User: How does this antibody Fv sit on its target, peptide deformylase?

Target: MIKTLIPCYDALLHTKVQKCSYNLDRSKISYRLHENMYHYNGIGLSANQIGINERVFVMISDLDTQETITCFNPKILKYSKDTVVMEEGCLSYPDVYLDVSRPESVVVKYEDEGKKVHKVKLEGLAARVFQHEYDHMEGIDFSQRANVAINTSKELTLN

Starting design: VH: EVQLVESGGGLVQPGRSLRLSCAASGFTRSSPEDHWARQVPGKGLEWVSGIDITVNLIEYADSVKGRFAMSRDNAKNSLYLEMNSLRTEDTALYYCAKTLGEDEDDDDLGIDVWGQGTTVTVSS VL: DIQMTQSPSSLSASVGDRVTITCRASQSIEDRLSWYQQKPGKAPKLLINSASDLESGVPPWFSGSGSGTDFTLTISSLQPEDFATYYCQQQFLSDWTFGQGTKVEIK

Backbone model:
């Protein structure tokens, strides 16, 4: 089922999301995240962006193959010292694109649908998308990373 | 019970090379992260380099990058630090160290196992 | 590099005193900070992980707090065995840095 994206000022997008519920149906939420990510033409989508208060997001992990991963209870263990500036958008902020400096690689940990733990180093676009979606789990939007006062314009429009 | 023993320190002239070794014993599981740190006598600690073997990451402090090379030999339970183009400011007590944690799934990164150190003196 | 600045550089205190040591990071490191104790002639000993998680076997009068850029190590009642130098260390970036240390002397 396609969900309406919640407003960018909603507290759910600005509050740290706690660990996934013990009894969460992981296959169902993963399917929901995939269908909504594709519907909105995103390369990543966090559960809280569609009103689900669970610590999980989906992302395209390889643009060439269109492979995806669904990351439950994600953590970033280490950030590279070197950063790169890339243009980012966010489905919760339509038509807003910002140049954002972030670490070029990260070491991450996440669970899959079967609760198996993965620890991997991500680089390039995968590292970028993971960090963007991870920030949603921490209640941080990309404008805070860009140090730009986008929220003033959006708050006036969306309040 | 767990123990790290450094060796290979000594007196060397500037511009020369030295190889430090670290023997690990008493470990019941493989340590995911390994480190070298150093301390000038009477001064503070400085992190030198680290290996996260689980993701093949090796990193160096800026002060030693390009001159030092860290490696790990799992078969010998040993860590190495190859120090090239040594400078007088590299003079220090060098510690071998590990982030072991309570178990394989521990996300804490603190350095919880330390050797006693080996002294490197770089002097003309 | 993330610079880690400790305050004070040294202090003297009496047994039973409450001692606080601060550590400031040059940028946010979230909670990715460890505290170490080092006694003369000895290797460092890990006290606290993740800003506030006390290591097993560490006396309960040690505690840590803080997140972001400002962190505190507290010794709630200083004991004679607690004279040492204390270091903070960031573990947020892949290249780690220590603070310069705080020497605690017993009067």
């Amino acid at each position: 089922m396609i969900k309406t994206l919640i407003p960018c000022y909603d507290a759910l997008l600005h509050t740290k999301v706690q660990k996934c519920s013990y009894n969460l149906d992981r296959s169902k939420i993963s399917y929901r995240l995939h269908e909504n990510m594709y519907h909105y033409n995103g390369i990543g989508l966090s559960a809280n962006q569609i009103g689900i208060n669970e610590r999980v997001f989906v992302m395209i992990s390889d643009l060439d193959t269109q492979e995806t991963i669904t990351c439950f209870n994600p953590k970033i263990l280490k950030y590279s010292k070197d950063t790169v500036v890339m243009e980012e958008g966010c489905l919760s902020y339509p038509d807003v694109y910002l140049d954002v400096s972030r670490p070029e690689s990260v070491v991450v940990k996440y669970e899959d649908e079967g609760k198996k733990v993965h620890k991997v180093k991500l680089e390039g676009l995968a590292a970028r998308v993971f960090q963007h979606e991870y920030d949603h789990m921490e209640g941080i939007d990309f404008s805070q990373r860009a140090n730009v006062a986008i929220n003033t314009s959006k708050e006036l429009t969306l309040n | 019970e767990v123990q790290l023993v450094e060796s290979g320190g000594g007196l060397v002239q500037p511009g020369r090379s030295l190889r430090l070794s670290c023997a690990a014993s008493g470990f019941t599981r493989s340590s995911p992260e390994d480190h070298w740190a150093r301390q000038v006598p009477g001064k503070g600690l400085e992190w030198v380099s680290g290996i996260d073997i689980t993701v093949n990451l090796i990193e160096y402090a800026d002060s030693v990058k390009g001159r030092f090379a860290m490696s790990r030999d799992n078969a010998k339970n040993s860590l190495y630090l190859e120090m090239n183009s040594l400078r007088t400011e590299d003079t220090a007590l060098y510690y071998c160290a590990k982030t072991l944690g309570e178990d394989e799934d521990d996300d804490d990164l603190g350095i919880d196992v330390w050797g006693q150190g080996t002294t490197v003196t770089v002097s003309s | 590099d993330i610079q880690m600045t400790q305050s004070p550089s040294s202090l003297s205190a009496s047994v039973g005193d409450r001692v606080t040591i601060t550590c400031r990071a040059s940028q946010s490191i979230e909670d990715r900070l460890s505290w170490y104790q080092q006694k003369p002639g000895k290797a460092p000993k890990l006290l606290i992980n993740s800003a506030s998680d006390l290591e097993s076997g560490v006396p309960p009068w040690f505690s840590g707090s803080g997140s972001g850029t400002d962190f505190t190590l507290t010794i709630s009642s200083l004991q004679p065995e607690d004279f040492a130098t204390y270091y903070c260390q960031q573990q947020f970036l892949s290249d780690w840095t220590f603070g310069q240390g705080t020497k605690v002397e017993i009067k």

Reply: It lies against lysine-rich strands. Numbering each chain sequentially, heavy-chain Glu33, Asp52 and Asp107 form salt bridges among target Lys75, Lys78, Lys109 and Lys119, while CDR-L3 pairs backbones with target Tyr79. All structures and binding effects here are computed from a model's assessment of the interface, not measured.

User: What does heavy-chain Asp105→Tyr with light-chain Glu30→Arg/Trp96→Tyr do?

Reply: Predicted binding is essentially unchanged. Light-chain Arg30 gains hydrogen bonds to target Ile76 and Tyr134, and light-chain Tyr96 to target Lys78, but lost CDR-H3 packing may offset them.

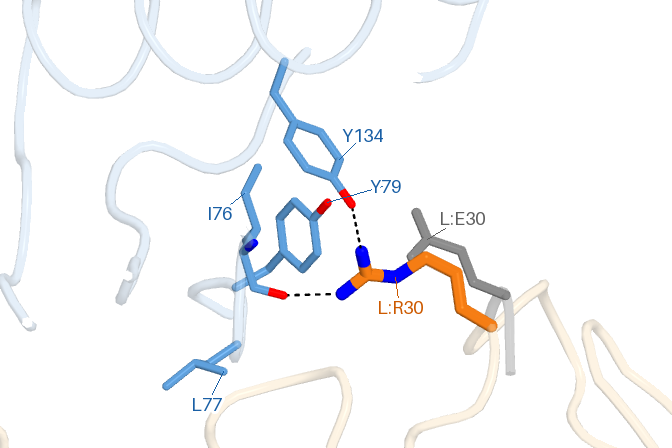
Light-chain Glu30→Arg, old side chain gray and new orange, with target Ile76 and Tyr134 in blue. The close-ups each come from a single predicted structure, whose polar contacts are dashed; the text goes by what most predictions agree on, which may be fewer bonds.

User: And heavy-chain Thr54→Glu/Asn56→Gly, in CDR-H2?

Reply: The modelled interaction holds level. Position 54 trades a hydrogen bond for a salt bridge to target Lys119, apparently an even exchange. Position 56 makes no lasting contact either way.

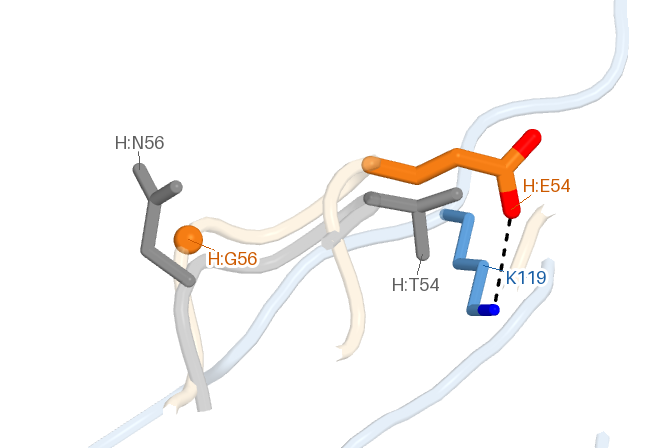
Heavy-chain Thr54→Glu/Asn56→Gly with target Lys119.

User: Heavy-chain Val55→Tyr/Asp105→Asn/Asp107→Pro?

Reply: This is predicted to weaken binding greatly. Proline cannot keep Asp107's salt bridges to target Lys75 and Lys109, but the complex is too uncertain to establish a cause.

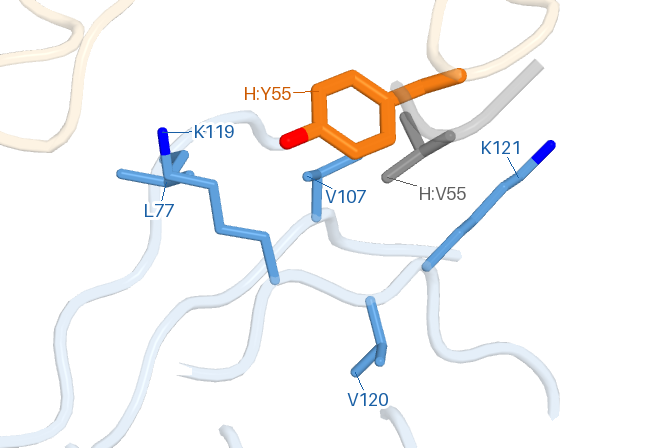
Heavy-chain Val55→Tyr with target Val107, Lys119 and Lys121.

User: Heavy-chain Glu33→Tyr/Asp52→Arg with light-chain Leu93→Phe?

Reply: The modelled interaction gets much weaker, with no reliable placement. Removing two acidic partners of target Lys78 and adding a positive charge plausibly turns attraction into repulsion.

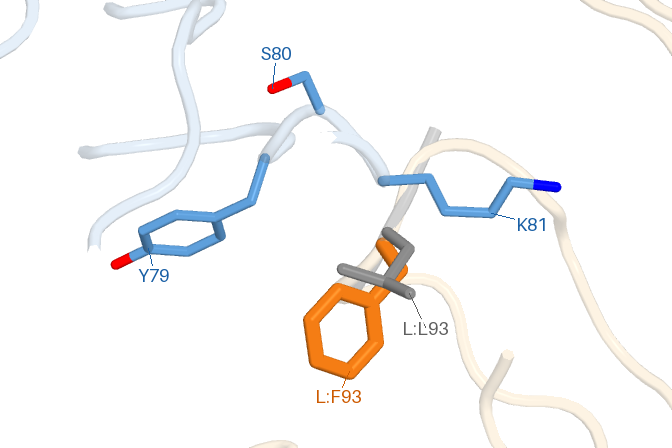
Light-chain Leu93→Phe, overlaid on the earlier pose, with target Tyr79 and Lys81.

User: What about heavy-chain Asp52→Gly alone?

Reply: Predicted binding weakens. Salt bridges to target Lys78 and Lys119 vanish, and neighbouring CDR-H2 residues lose contacts too. New contacts with target Lys121 apparently cannot compensate.

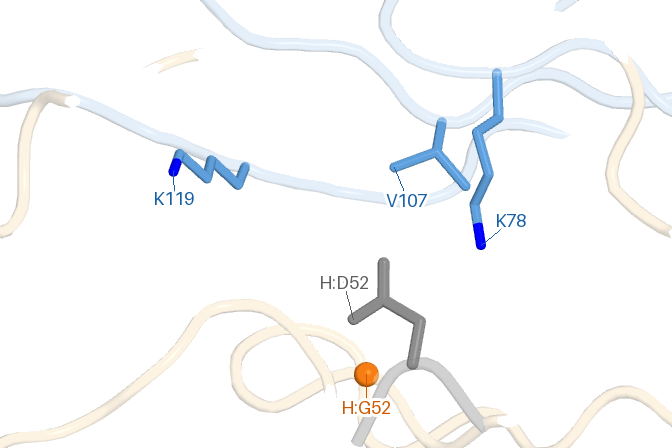
Heavy-chain Asp52→Gly with target Lys78 and Lys119.

User: Heavy-chain Asp105→Glu with light-chain Ser94→Asp?

Reply: Expected binding stays about the same. Both positions hydrogen-bond through their backbones, to target Lys109 and Tyr79 respectively, which may explain their tolerance. The new aspartate also reaches target Ser80 and Lys81.

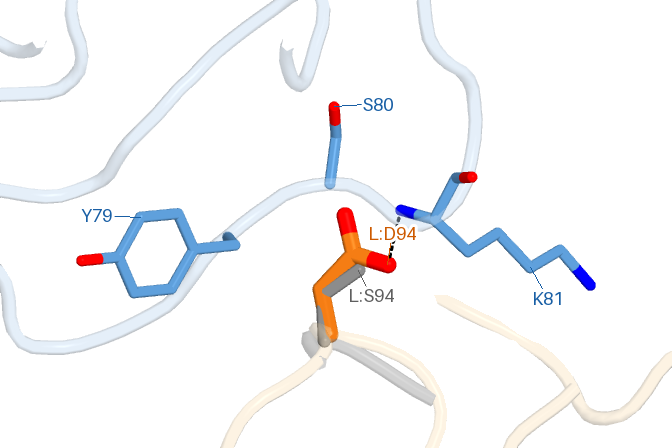
Light-chain Ser94→Asp with target Tyr79, Ser80 and Lys81.

User: Heavy-chain Asp52→Met/Asp107→Tyr?

Reply: The pair is predicted to weaken binding. Methionine rests against target Lys78 and Val107, while tyrosine only grazes target Lys75 and Leu77. Both lose their salt bridges, suggesting bulk replaces charge poorly here.

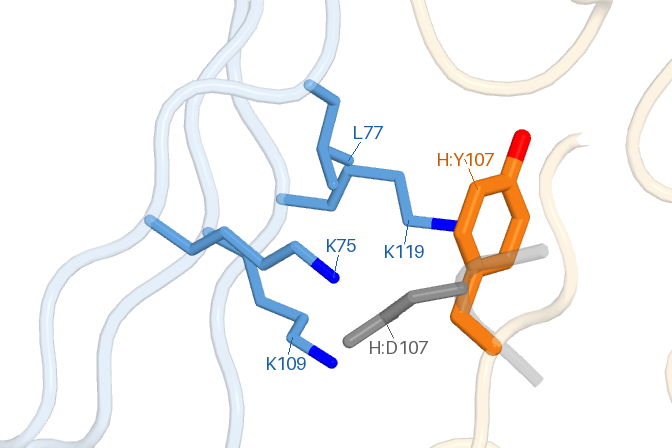
Heavy-chain Asp107→Tyr with target Lys75, Leu77 and Lys109.

User: Heavy-chain Val55→Gly with light-chain Phe92→Met/Asp95→Gln?

Reply: Modelled strength hardly changes. Methionine still lies against target Tyr79, and glutamine hydrogen-bonds to target Lys81. Yet heavy-chain Val55's packing and Asp52's salt bridges disappear, so the contacts don't fully explain this tolerance.

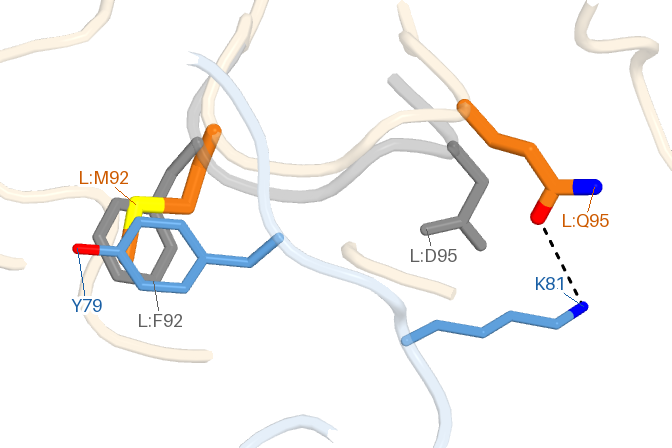
Light-chain Phe92→Met/Asp95→Gln with target Tyr79 and Lys81.

User: Heavy-chain Thr54→Phe with light-chain Ser94→Gly/Asp95→Gly?

Reply: The modelled interaction gets weaker. The hydrogen bond to target Lys119 and a salt bridge to target Lys81 go, and two glycines may loosen CDR-L3.

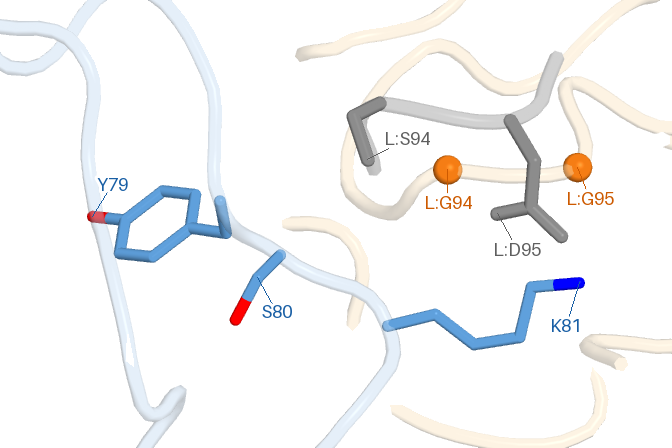
Light-chain Ser94→Gly/Asp95→Gly with target Tyr79 and Lys81.

User: Heavy-chain Val55→Tyr with light-chain Arg32→Trp?

Reply: Much weaker binding is predicted. In CDR-L1, tryptophan replaces hydrogen bonds to the backbone of target Ile76 and Leu77 with packing, while CDR-H2 loses contacts with target Lys119. Either ring may be too bulky.

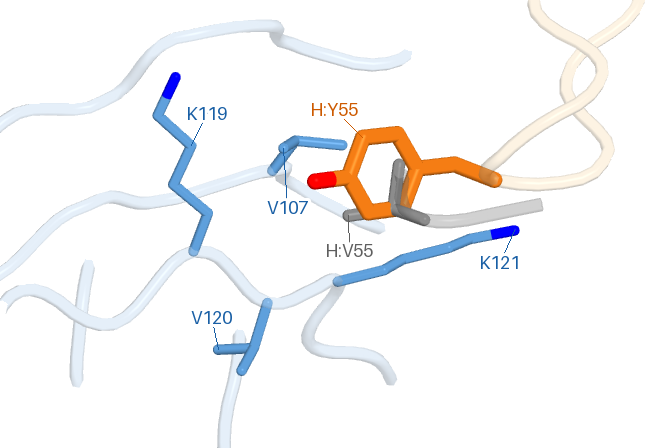
Heavy-chain Val55→Tyr with target Val107, Lys119, Val120 and Lys121.

User: Heavy-chain Asp52→Tyr with light-chain Glu30→Phe/Phe92→Ala?

Reply: Predicted binding weakens sharply. The new tyrosine meets target Val107 and the new phenylalanine target Tyr79 and Arg145, probably too little to replace the aspartate's salt bridges and light-chain Phe92's packing against target Tyr79.

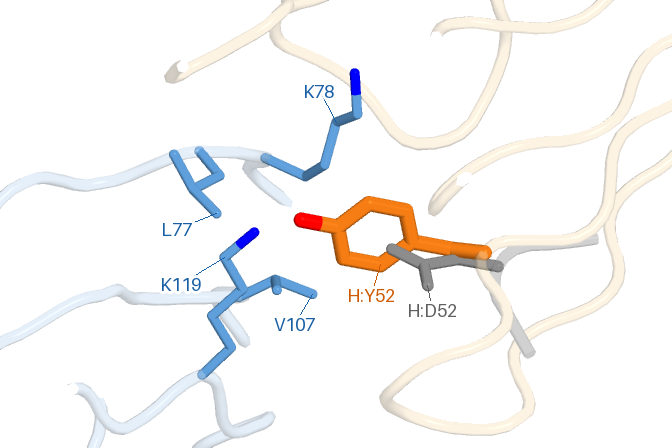
Heavy-chain Asp52→Tyr with target Lys78, Val107 and Lys119.

User: Heavy-chain Leu57→Ile/Leu109→Val?

Reply: The modelled interaction is about as strong, so the starting design remains the baseline. Isoleucine in CDR-H2 settles against target Lys121, while the shorter valine in CDR-H3 loses target Lys78, perhaps cancelling the gain.

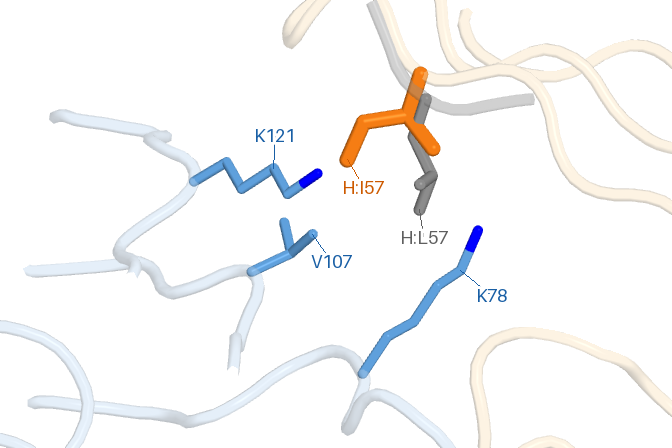
Heavy-chain Leu57→Ile with target Lys78, Val107 and Lys121.

User: Heavy-chain Pro32→Ala with light-chain Asp95→Glu?

Reply: This design is predicted to strengthen binding and becomes the baseline. Glutamate keeps the salt bridge to target Lys81, alanine in CDR-H1 makes no stable contact, and heavy-chain Asp52 loses its bridge to target Lys78. The contacts don't explain the gain; longer reach or a relaxed loop might.

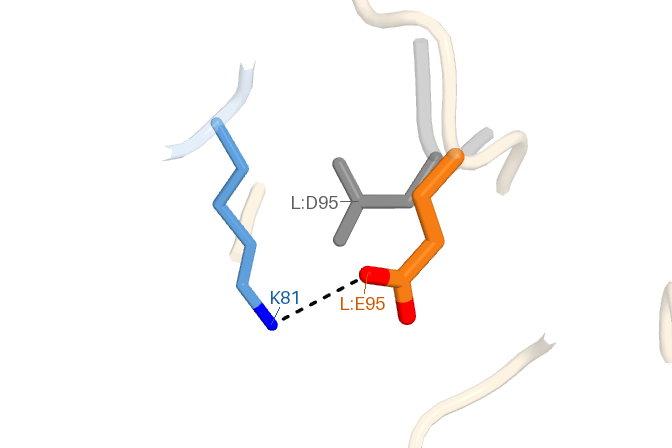
Light-chain Asp95→Glu with target Lys81.

User: Light-chain Trp96→Tyr by itself?

Reply: The modelled interaction gets stronger, and the substitution is kept. Tryptophan only brushes target Lys78, whereas tyrosine packs against it and hydrogen-bonds, probably through its hydroxyl. In the first design, the accompanying substitutions or different baseline may mask this benefit.

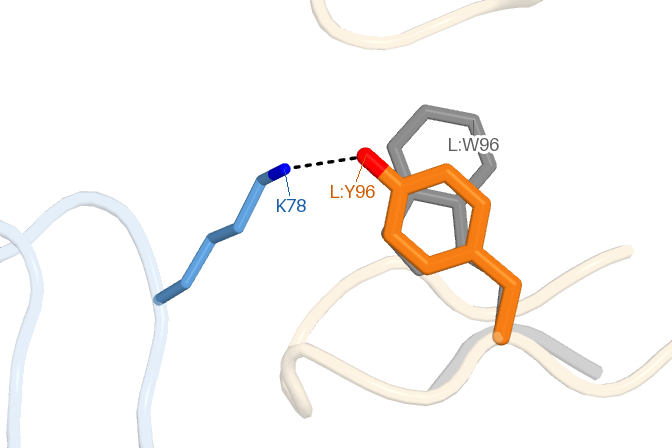
Light-chain Trp96→Tyr with target Lys78.

User: Heavy-chain Gly110→Ala with light-chain Phe92→Leu?

Reply: Binding is predicted to weaken greatly. Leucine retains the contacts with target Tyr79, and alanine makes no steady contact, so the cause may be indirect. Heavy-chain Leu109 and light-chain Leu93 lose packing, and light-chain Arg32 approaches the similarly charged target Lys75.

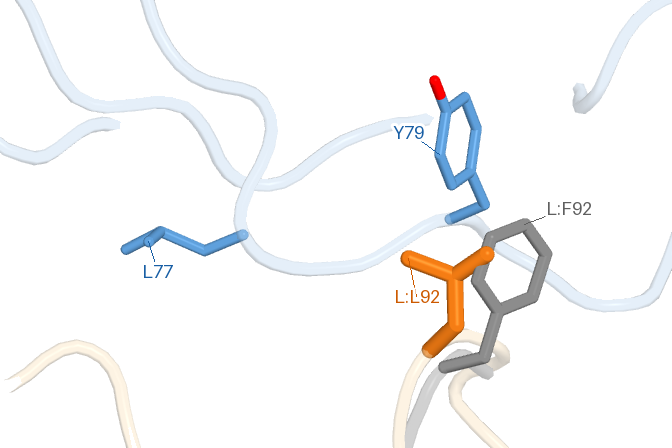
Light-chain Phe92→Leu with target Leu77 and Tyr79.

User: Heavy-chain Asp105→Tyr with light-chain Arg32→Lys/Ser94→Thr?

Reply: Together they strengthen the modelled interaction, and all three join the baseline. Where aspartate skims target Lys109, tyrosine rests on target Val117, and its CDR-H3 neighbours gain backbone hydrogen bonds to that lysine. Light-chain Lys32 keeps the hydrogen bond to target Ile76 but now packs against Leu77, and threonine adds packing against target Lys78. No single substitution can take the credit.

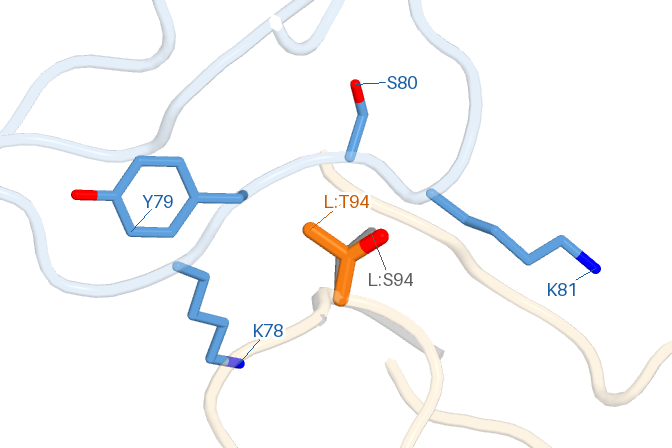
Light-chain Ser94→Thr with target Lys78 and Tyr79.

User: Which design is best overall?

Reply: The one carrying heavy-chain Pro32→Ala/Asp105→Tyr and light-chain Arg32→Lys/Ser94→Thr/Asp95→Glu/Trp96→Tyr, predicted to bind far more strongly than the start.

Final design: VH: EVQLVESGGGLVQPGRSLRLSCAASGFTRSSAEDHWARQVPGKGLEWVSGIDITVNLIEYADSVKGRFAMSRDNAKNSLYLEMNSLRTEDTALYYCAKTLGEDEYDDDLGIDVWGQGTTVTVSS VL: DIQMTQSPSSLSASVGDRVTITCRASQSIEDKLSWYQQKPGKAPKLLINSASDLESGVPPWFSGSGSGTDFTLTISSLQPEDFATYYCQQQFLTEYTFGQGTKVEIK

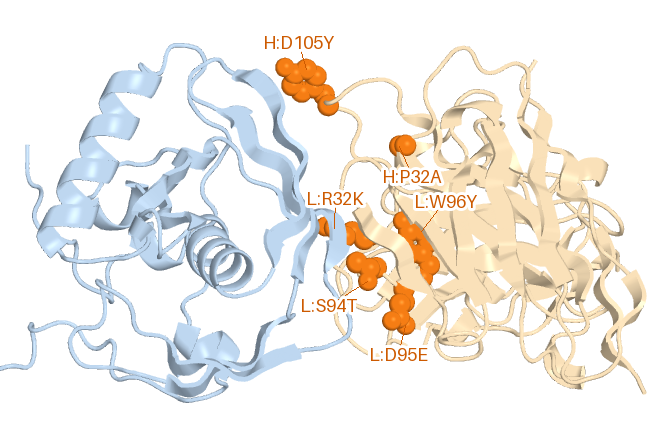
The final complex, target pale blue and binder pale orange, with substituted side chains as orange spheres.

User: So what does this target want from a binder?

Reply: The predictions favor acidic side chains facing its lysines: heavy-chain Glu33 at target Lys78, heavy-chain Asp52 at target Lys119, heavy-chain Asp107 at target Lys75 and Lys109, and light-chain Glu95 at target Lys81. Light-chain Tyr96 suits target Lys78, likely by serving both its nonpolar stem and its charged tip. Only heavy-chain Asp52 and light-chain Tyr96 are supported by single substitutions.

They also favor backbone pairing between light-chain positions 92 and 94 and target Tyr79, a hydrogen-bond donor at light-chain 32, and packing around these polar contacts, as with heavy-chain Tyr105 on target Val117.

They disfavor removing the acids at heavy-chain 52 and 107. With less certainty, because the substitutions come in groups, they also disfavor large rings at heavy-chain 54 and 55 or light-chain 32, paired glycines in CDR-L3, and alanine or leucine at light-chain 92.